A loop methionine, with an aspartate a few residues before it, sits at the centre of this nanobody's site on the CRISPR-associated endoribonuclease Cas2 from Erysipelotrichaceae. All structures and binding effects here are model predictions, and experiments might show otherwise.

Target sequence: MRLMVAFDLPMVSKRDKRVYTKFRKFLMDDGFIMMQFSVYTRFCRNQADADKHIQRVKSNSPDTGNVRILSITEKQFEDMLLIVGTAIPTGREVDKKFTLVIE

Starting nanobody: QVQLVESGGGSVQAGGSLRLSCAASGKIGSDYYLGWFRQAPGKEREGVAALNLAFGTTYYADSVKGRFTVSLDNAKNTVYLQMNSLKPEDTALYYCAAYNPGTPSGGGEVEADYWGQGTQVTVSA

Here is the predicted structure of the unmutated complex.
């Protein structure tokens, strides 16, 4: 199963940028991968693993803007259509077929 | 290439209203904020309001909350700043900007990819 986090944060002041950067860093340190701007996904082994990471996102979310989280099946994630644009590698078979190299 | 052109600046007495426009030529990606910044003489440029293009949400500096409203007309590629209950301290050169906060930058400041030339707003006591 996958967790999807979508967020929309204030971006008016220098403090707003710091809050944005801190939350993005938390998501990446917690094993989320950017799928597209402000949309991050994480593989979870089971519901217990998903519930743990949902609580971590709740605890680390800023108190401004909007943060949303959705749990989906791996089948639903694999069936996601990319209508326009170029796919960012999602770590599917990360040890064999795809290596995510983003510098 | 995106160009931003502001208009609608002018002089008004305190308590008055003005509406600024920012016309965009070219395509701005949905991963951008469109925002209004201002710079008063002898002061640093400061953020006033922002619109997140991905979600259509708006954000404001505390000093303008409840008085200023940003909106978007997609058909005209134009962002508006409605300024009500204007105060002398709102006197500044107002800039439209397009920026992507996901771009790495030093100093933690909001840096814009595109800036307009600015439009002057003067509020008399």
């Amino acid at each position: 199963m996958r967790l999807m986090v979508a967020f929309d944060l204030p971006m008016v002041s220098k403090r707003d940028k710091r809050v944005y950067t801190k939350f993005r860093k938390f998501l990446m340190d917690d094993g989320f991968i950017m799928m597209q701007f402000s949309v991050y996904t994480r593989f979870c082994r089971n519901q217990a693993d998903a519930d743990k990471h949902i609580q971590r996102v709740k605890s680390n979310s800023p108190d401004t803007g909007n943060v949303r989280i959705l749990s989906i099946t791996e089948k639903q994630f694999e069936d996601m259509l990319l209508i326009v644009g170029t796919a960012i590698p999602t770590g599917r078979e990360v040890d064999k077929k795809f290596t995510l190299v983003i510098e | 290439q995106v160009q931003l052109v502001e208009s609608g600046g002018g002089s008004v007495q305190a308590g008055g209203s003005l509406r600024l426009s920012c016309a965009a030529s070219g395509k701005i990606g949905s991963d951008y904020y469109l925002g209004w910044f201002r710079q008063a003489p002898g002061k640093e440029r400061e953020g006033v309001a922002a619109l997140n293009l991905a979600f259509g949400t708006t954000y404001y500096a505390d000093s303008v909350k409840g008085r200023f409203t940003v909106s978007l007309d997609n058909a005209k590629n134009t962002v508006y700043l409605q300024m009500n209950s204007l105060k002398p301290e709102d006197t500044a050169l107002y800039y439209c900007a397009a920026y992507n906060p996901g771009t790495p930058s030093g100093g933690g400041e909001v840096e814009a990819d595109y800036w307009g030339q600015g439009t002057q707003v003067t509020v008399s006591a």

Numbering runs sequentially along each chain, not by an antibody scheme. At the start, binder Y33, Y99 and P101 surround the methionine, target M11, while N52, T57 and Y59 of CDR2 hydrogen-bond to target D8. Every mutation is in the binder, and each mutant is built on and compared with the template, meaning the best design so far.

With D31L in CDR1 and V110H in CDR3, predicted binding comes out weaker than for the template. D31 rests against target F37 and V110 against target K17, but the mutant has no reliable pose, and the cost cannot be assigned to either mutation.

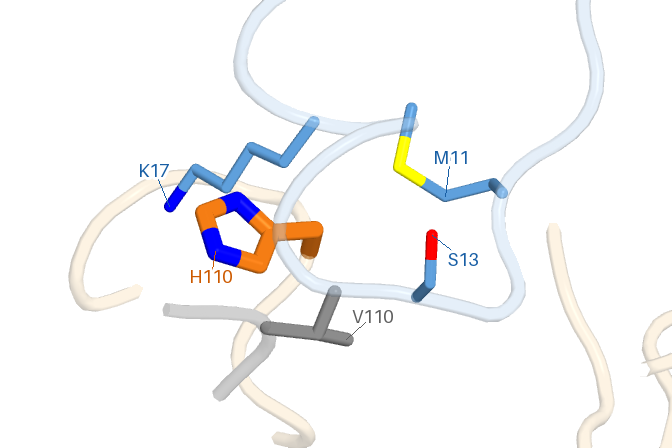
V110H laid onto the template's pose, with the old side chain in gray, the new one in orange and target M11, S13 and K17 in blue. Dashes in these pictures mark polar contacts in a single prediction; the text goes by what most predictions agree on, which may be fewer bonds.

V110I improves predicted affinity over the template. Valine reaches only target K17, whereas isoleucine also meets M11 and V12. Its extra carbon probably fills space along this loop and buries more nonpolar surface. This mutant becomes the template.

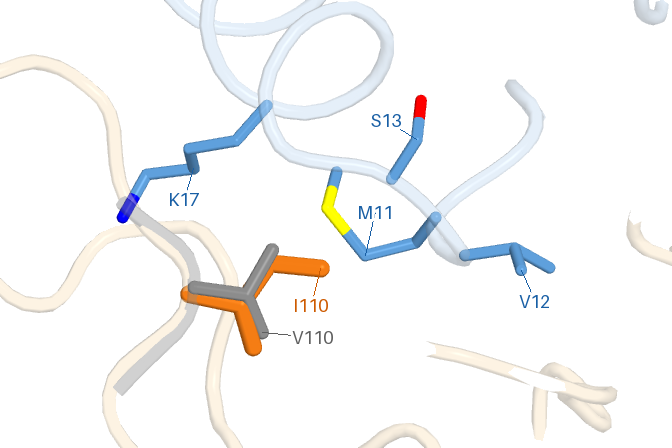
V110I beside target M11, V12, S13 and K17, with the old binder laid onto the new pose.

With Y59H in CDR2 and P101W in CDR3, the mutant likely ranks below the template as a binder. Y59 hydrogen-bonds to target D8 and lies along D8, L9 and P10. P101 nestles among target M11, Y20 and F37, with a backbone hydrogen bond to K17. No dependable pose emerges, perhaps because histidine covers less of the loop or because tryptophan crowds the proline's niche.

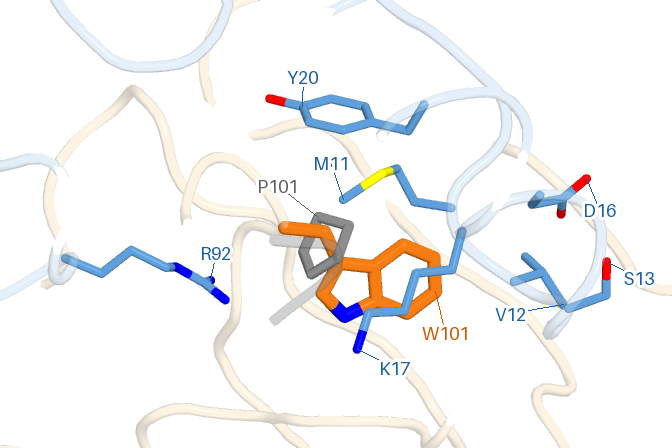
P101W with target residues including M11, D16, K17 and Y20.

With Y59R, modelled binding comes out far weaker than for the template. The mutant cannot be placed with confidence. Although arginine could in principle pair with target D8, its flexible, charged chain seems a poor substitute for a ring lying against L9 and P10.

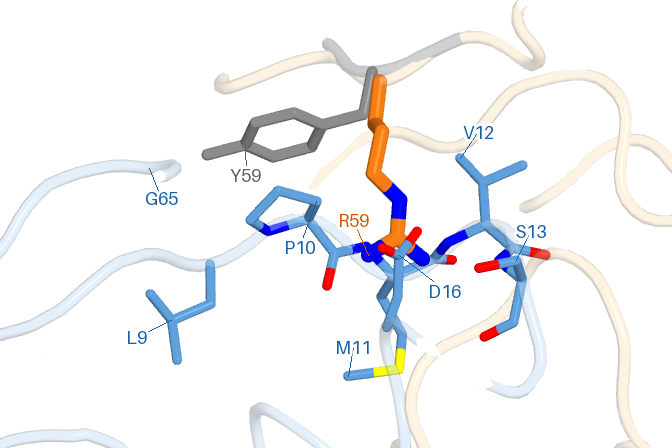
Y59R laid onto the template's pose, near target L9, P10, M11 and D16.

Together, Y33F in CDR1 and Y59F raise predicted affinity over the template. Position 33 gives up its hydrogen bond to the backbone of target L9 but stays against M11. Position 59 stops bonding to the side chain and backbone of target D8 but still covers D8, L9 and P10. The rings appear to matter more than the hydroxyls, whose bonds may not repay the cost of shedding water. Neither mutation is tested alone, and both join I110 in the template.

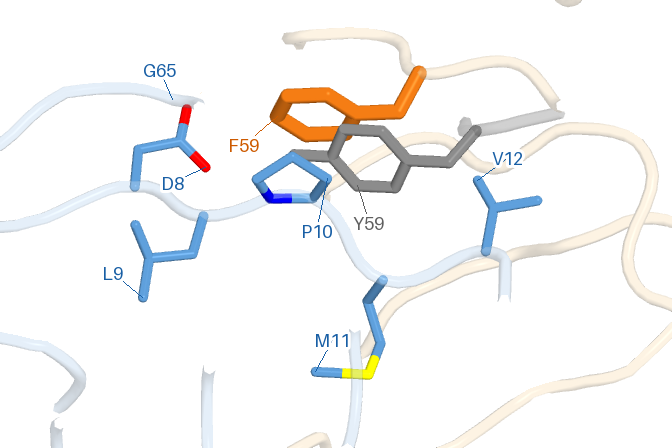
Y59F with target residues including D8, L9 and P10.

With Y99R and G108I in CDR3, the mutant is expected to rank far below the template. Y99 leans on target M11 and hydrogen-bonds to its backbone, while G108 only grazes target K14, K17 and R18. The mutant's pose is uncertain. Losing the ring or adding bulk at a loop glycine could each be responsible.

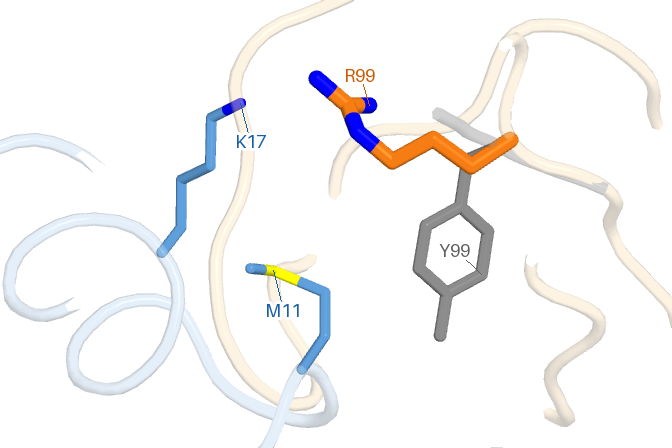
Y99R laid onto the template's pose, with target M11 and K17.

With the reversion I110V, computed binding comes out far weaker than for the template. Isoleucine spans target M11, V12 and K17, and shortening it leaves no trustworthy pose. Valine does support a pose in the starting design, so the extra carbon may matter more now that positions 33 and 59 have lost their hydroxyls.

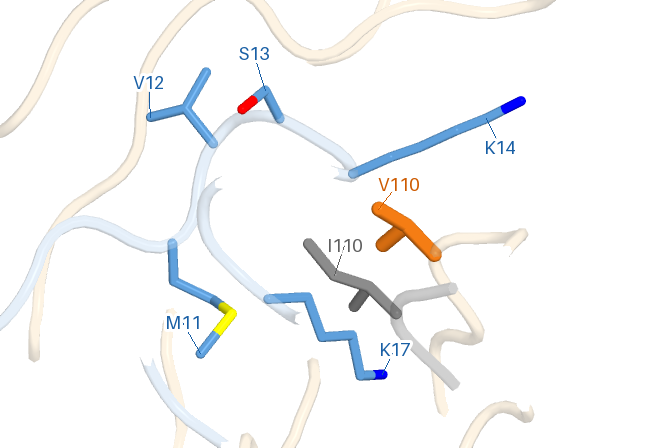
I110V with target M11, V12, S13, K14 and K17.

S30D in CDR1, combined with I110L, sharply diminishes predicted affinity. In the template, S30 just brushes target F37, whereas I110 is seated against the M11 loop. That makes position 110 the likelier cause, but the mutant has no clear pose and this pair alone cannot settle the question.

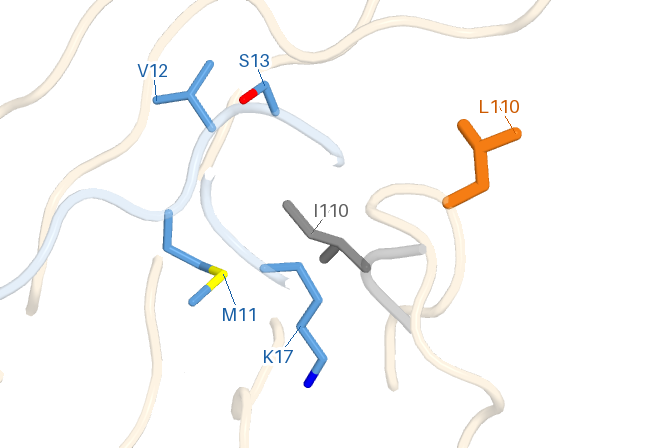
I110L laid onto the template's pose, with target M11, V12, S13 and K17.

With F33M in CDR1 and T57Y in CDR2, the mutant likely ranks far below the template. F33 presses on target M11 and T57 hydrogen-bonds to target D8, so both main parts of the interface change at once, and no convincing pose results. Methionine lacks the flat face of a ring, and tyrosine may be too long to bond where threonine does.

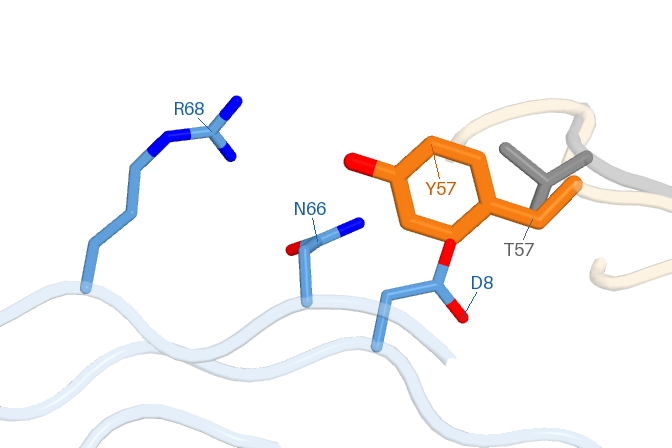
T57Y laid onto the template's pose, with target D8, N66 and R68.

With I110L alone, predicted binding comes out far weaker than for the template. Leucine still touches target M11, V12 and K17 and adds S13, but the backbone hydrogen bond from binder P101 to target K17 disappears. The isomers differ only in where they branch, which suggests that isoleucine's shape helps seat the rest of CDR3.

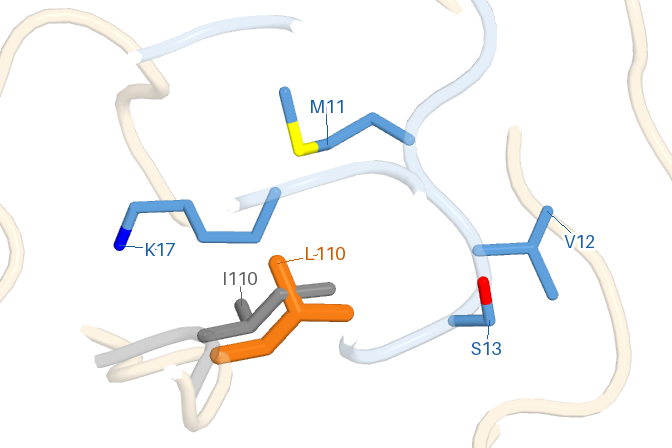
I110L with target M11, V12, S13 and K17.

Y99W lowers modelled affinity relative to the template. Like tyrosine, tryptophan lies against target M11 and hydrogen-bonds to its backbone, but the binder shifts on the target. The larger ring probably keeps these local contacts at some expense to the overall fit.

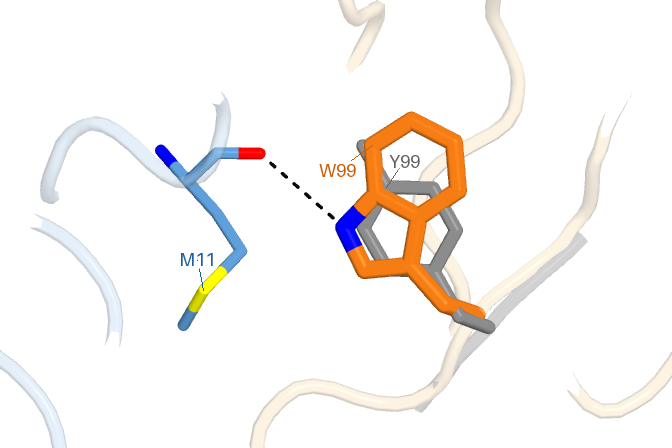
Y99W beside target M11, with the old binder laid onto the new pose.

With E109Q in CDR3, the mutant is predicted to rank below the template as a binder. Glutamine stays in contact with target K14 but cannot keep glutamate's salt bridge to it. Since the side chains are nearly the same size, the lost charge is the likely explanation.

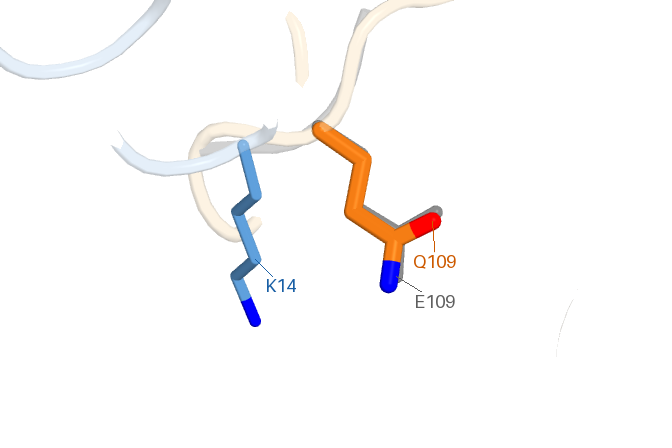
E109Q with target K14.

With K27L in CDR1, computed binding comes out far weaker than for the template. Neither side chain makes a lasting contact with the target. Elsewhere, target F37 loses binder A54 and P101 and meets N100 instead. An indirect change in loop arrangement is possible, but contacts at position 27 do not explain the loss.

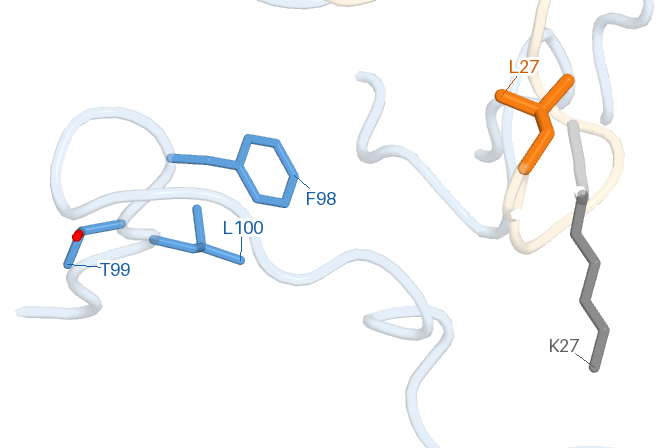
K27L with target F98, T99 and L100.

N52H in CDR2 greatly reduces predicted affinity. Asparagine hydrogen-bonds to target D8, and with histidine the binder has no well-defined placement. Histidine can also donate a hydrogen bond, so the problem may be its bulk or the direction in which its donor points.

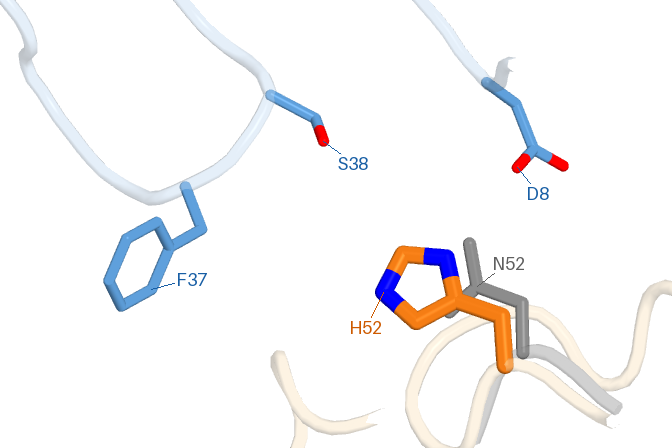
N52H with target D8, F37 and S38.

With G29R in CDR1, the mutant likely ranks far below the template. Glycine only skims target T99 and arginine only skims target F37, so the contacts leave the drop unexplained. CDR1 may need a backbone shape that glycine adopts more easily.

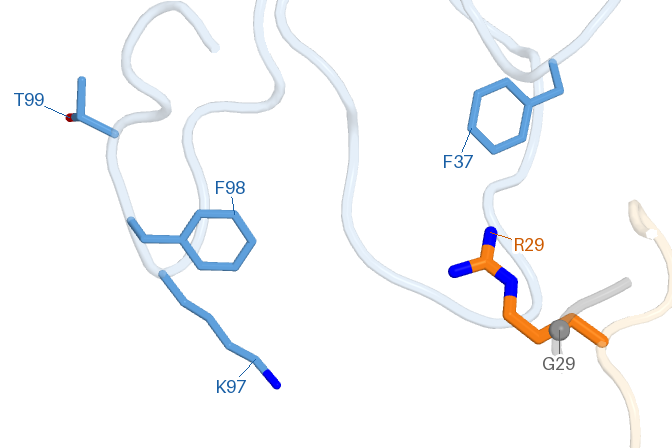
G29R with target F37, K97, F98 and T99.

With T103G and I110V in CDR3, modelled binding comes out far weaker than for the template. T103 has a backbone hydrogen bond with target K17, which I110 also touches, and the mutant's pose is unresolved. I110V already causes a large loss by itself, so this says little about T103G.

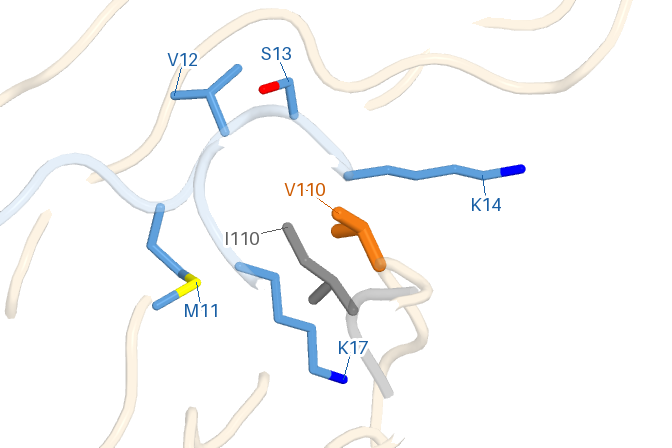
I110V near target M11, V12, S13, K14 and K17.

N52Y leaves predicted affinity much diminished versus the template. As with histidine, replacing the amide that bonds to target D8 gives no reliable pose. Both results point to a tight space that suits a small polar side chain better than a ring.

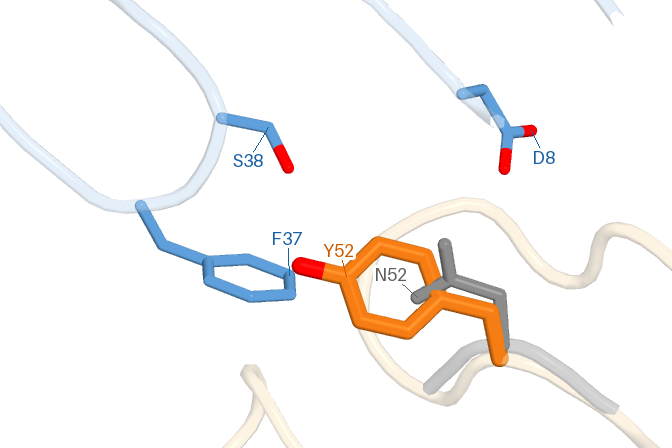
N52Y laid onto the template's pose, with target D8, F37 and S38.

With P101M, the mutant is expected to rank far below the template. Proline touches target M11, Y20 and F37 together, while the methionine mutant cannot be placed with any certainty. Nonpolar character alone seems insufficient, and proline's compact ring probably both fits the niche and stiffens CDR3.

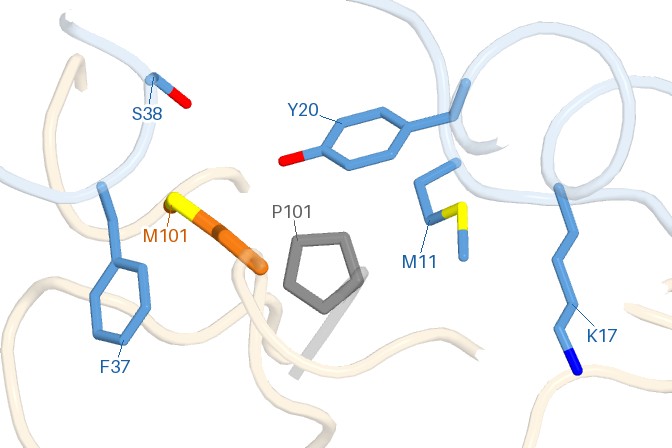
P101M with target M11, K17, Y20, F37 and S38.

With G102Q in CDR3, predicted binding comes out stronger than for the template. Glycine makes only glancing contact with target K17 and Y20. Glutamine lies against target Y20, R24 and F37 and hydrogen-bonds to R24. Its length and neutral polar tip plausibly suit this patch of aromatic rings beside an arginine. The mutation is kept.

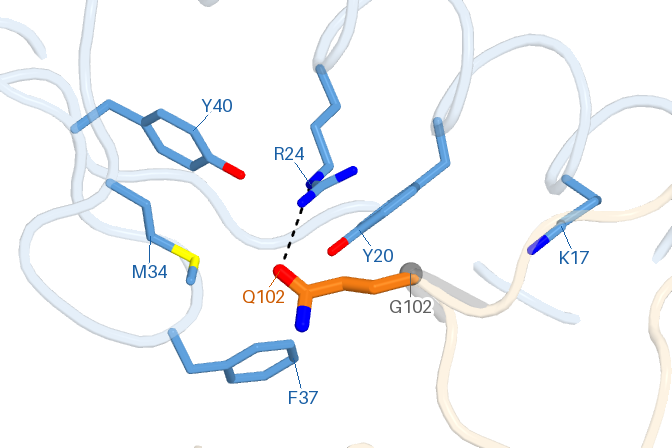
G102Q with target residues including Y20, R24 and F37.

The best design overall carries Y33F, Y59F, G102Q and V110I. It is predicted to bind far better than the starting nanobody, and its interface is modelled with confidence.

Final nanobody: QVQLVESGGGSVQAGGSLRLSCAASGKIGSDYFLGWFRQAPGKEREGVAALNLAFGTTFYADSVKGRFTVSLDNAKNTVYLQMNSLKPEDTALYYCAAYNPQTPSGGGEIEADYWGQGTQVTVSA

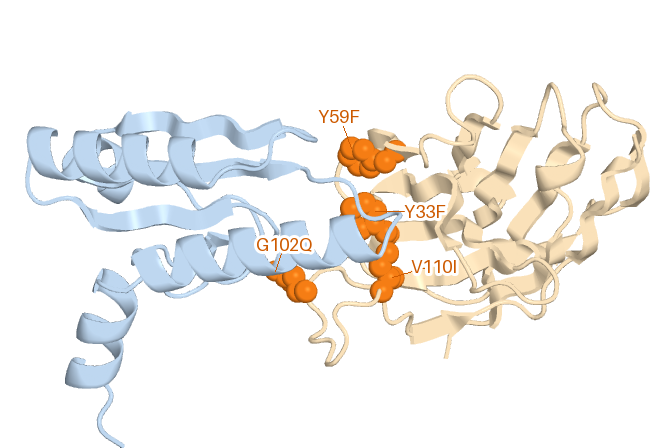
The whole final complex, with the target in pale blue, the binder in pale orange and the side chains that differ from the start as orange spheres.

Against this target, the predictions favor a closely fitted, largely nonpolar surface around M11, formed by binder F33, Y99, P101 and I110, with F59 covering target D8, L9 and P10. Shape matters as well as hydrophobicity. Isoleucine is preferred to valine or leucine at 110, proline to methionine at 101, and tyrosine to tryptophan at 99. At 33 and 59, taken as a pair, phenylalanines do better than tyrosines despite giving up hydrogen bonds.

Around that core, the predictions favor matched polar partners: compact donors at binder 52 and 57 for target D8, a negative charge at 109 for target K14 (which binder E44 also pairs with), and glutamine at 102 for target Y20, R24 and F37. They also favor a CDR3 that keeps the backbone hydrogen bonds from P101 and T103 to target K17. The changes to avoid are rings at 52, arginine at 59 and loss of the charge at 109, along with K27L and G29R in CDR1, which carry large predicted costs even though these positions have little or no contact with the target.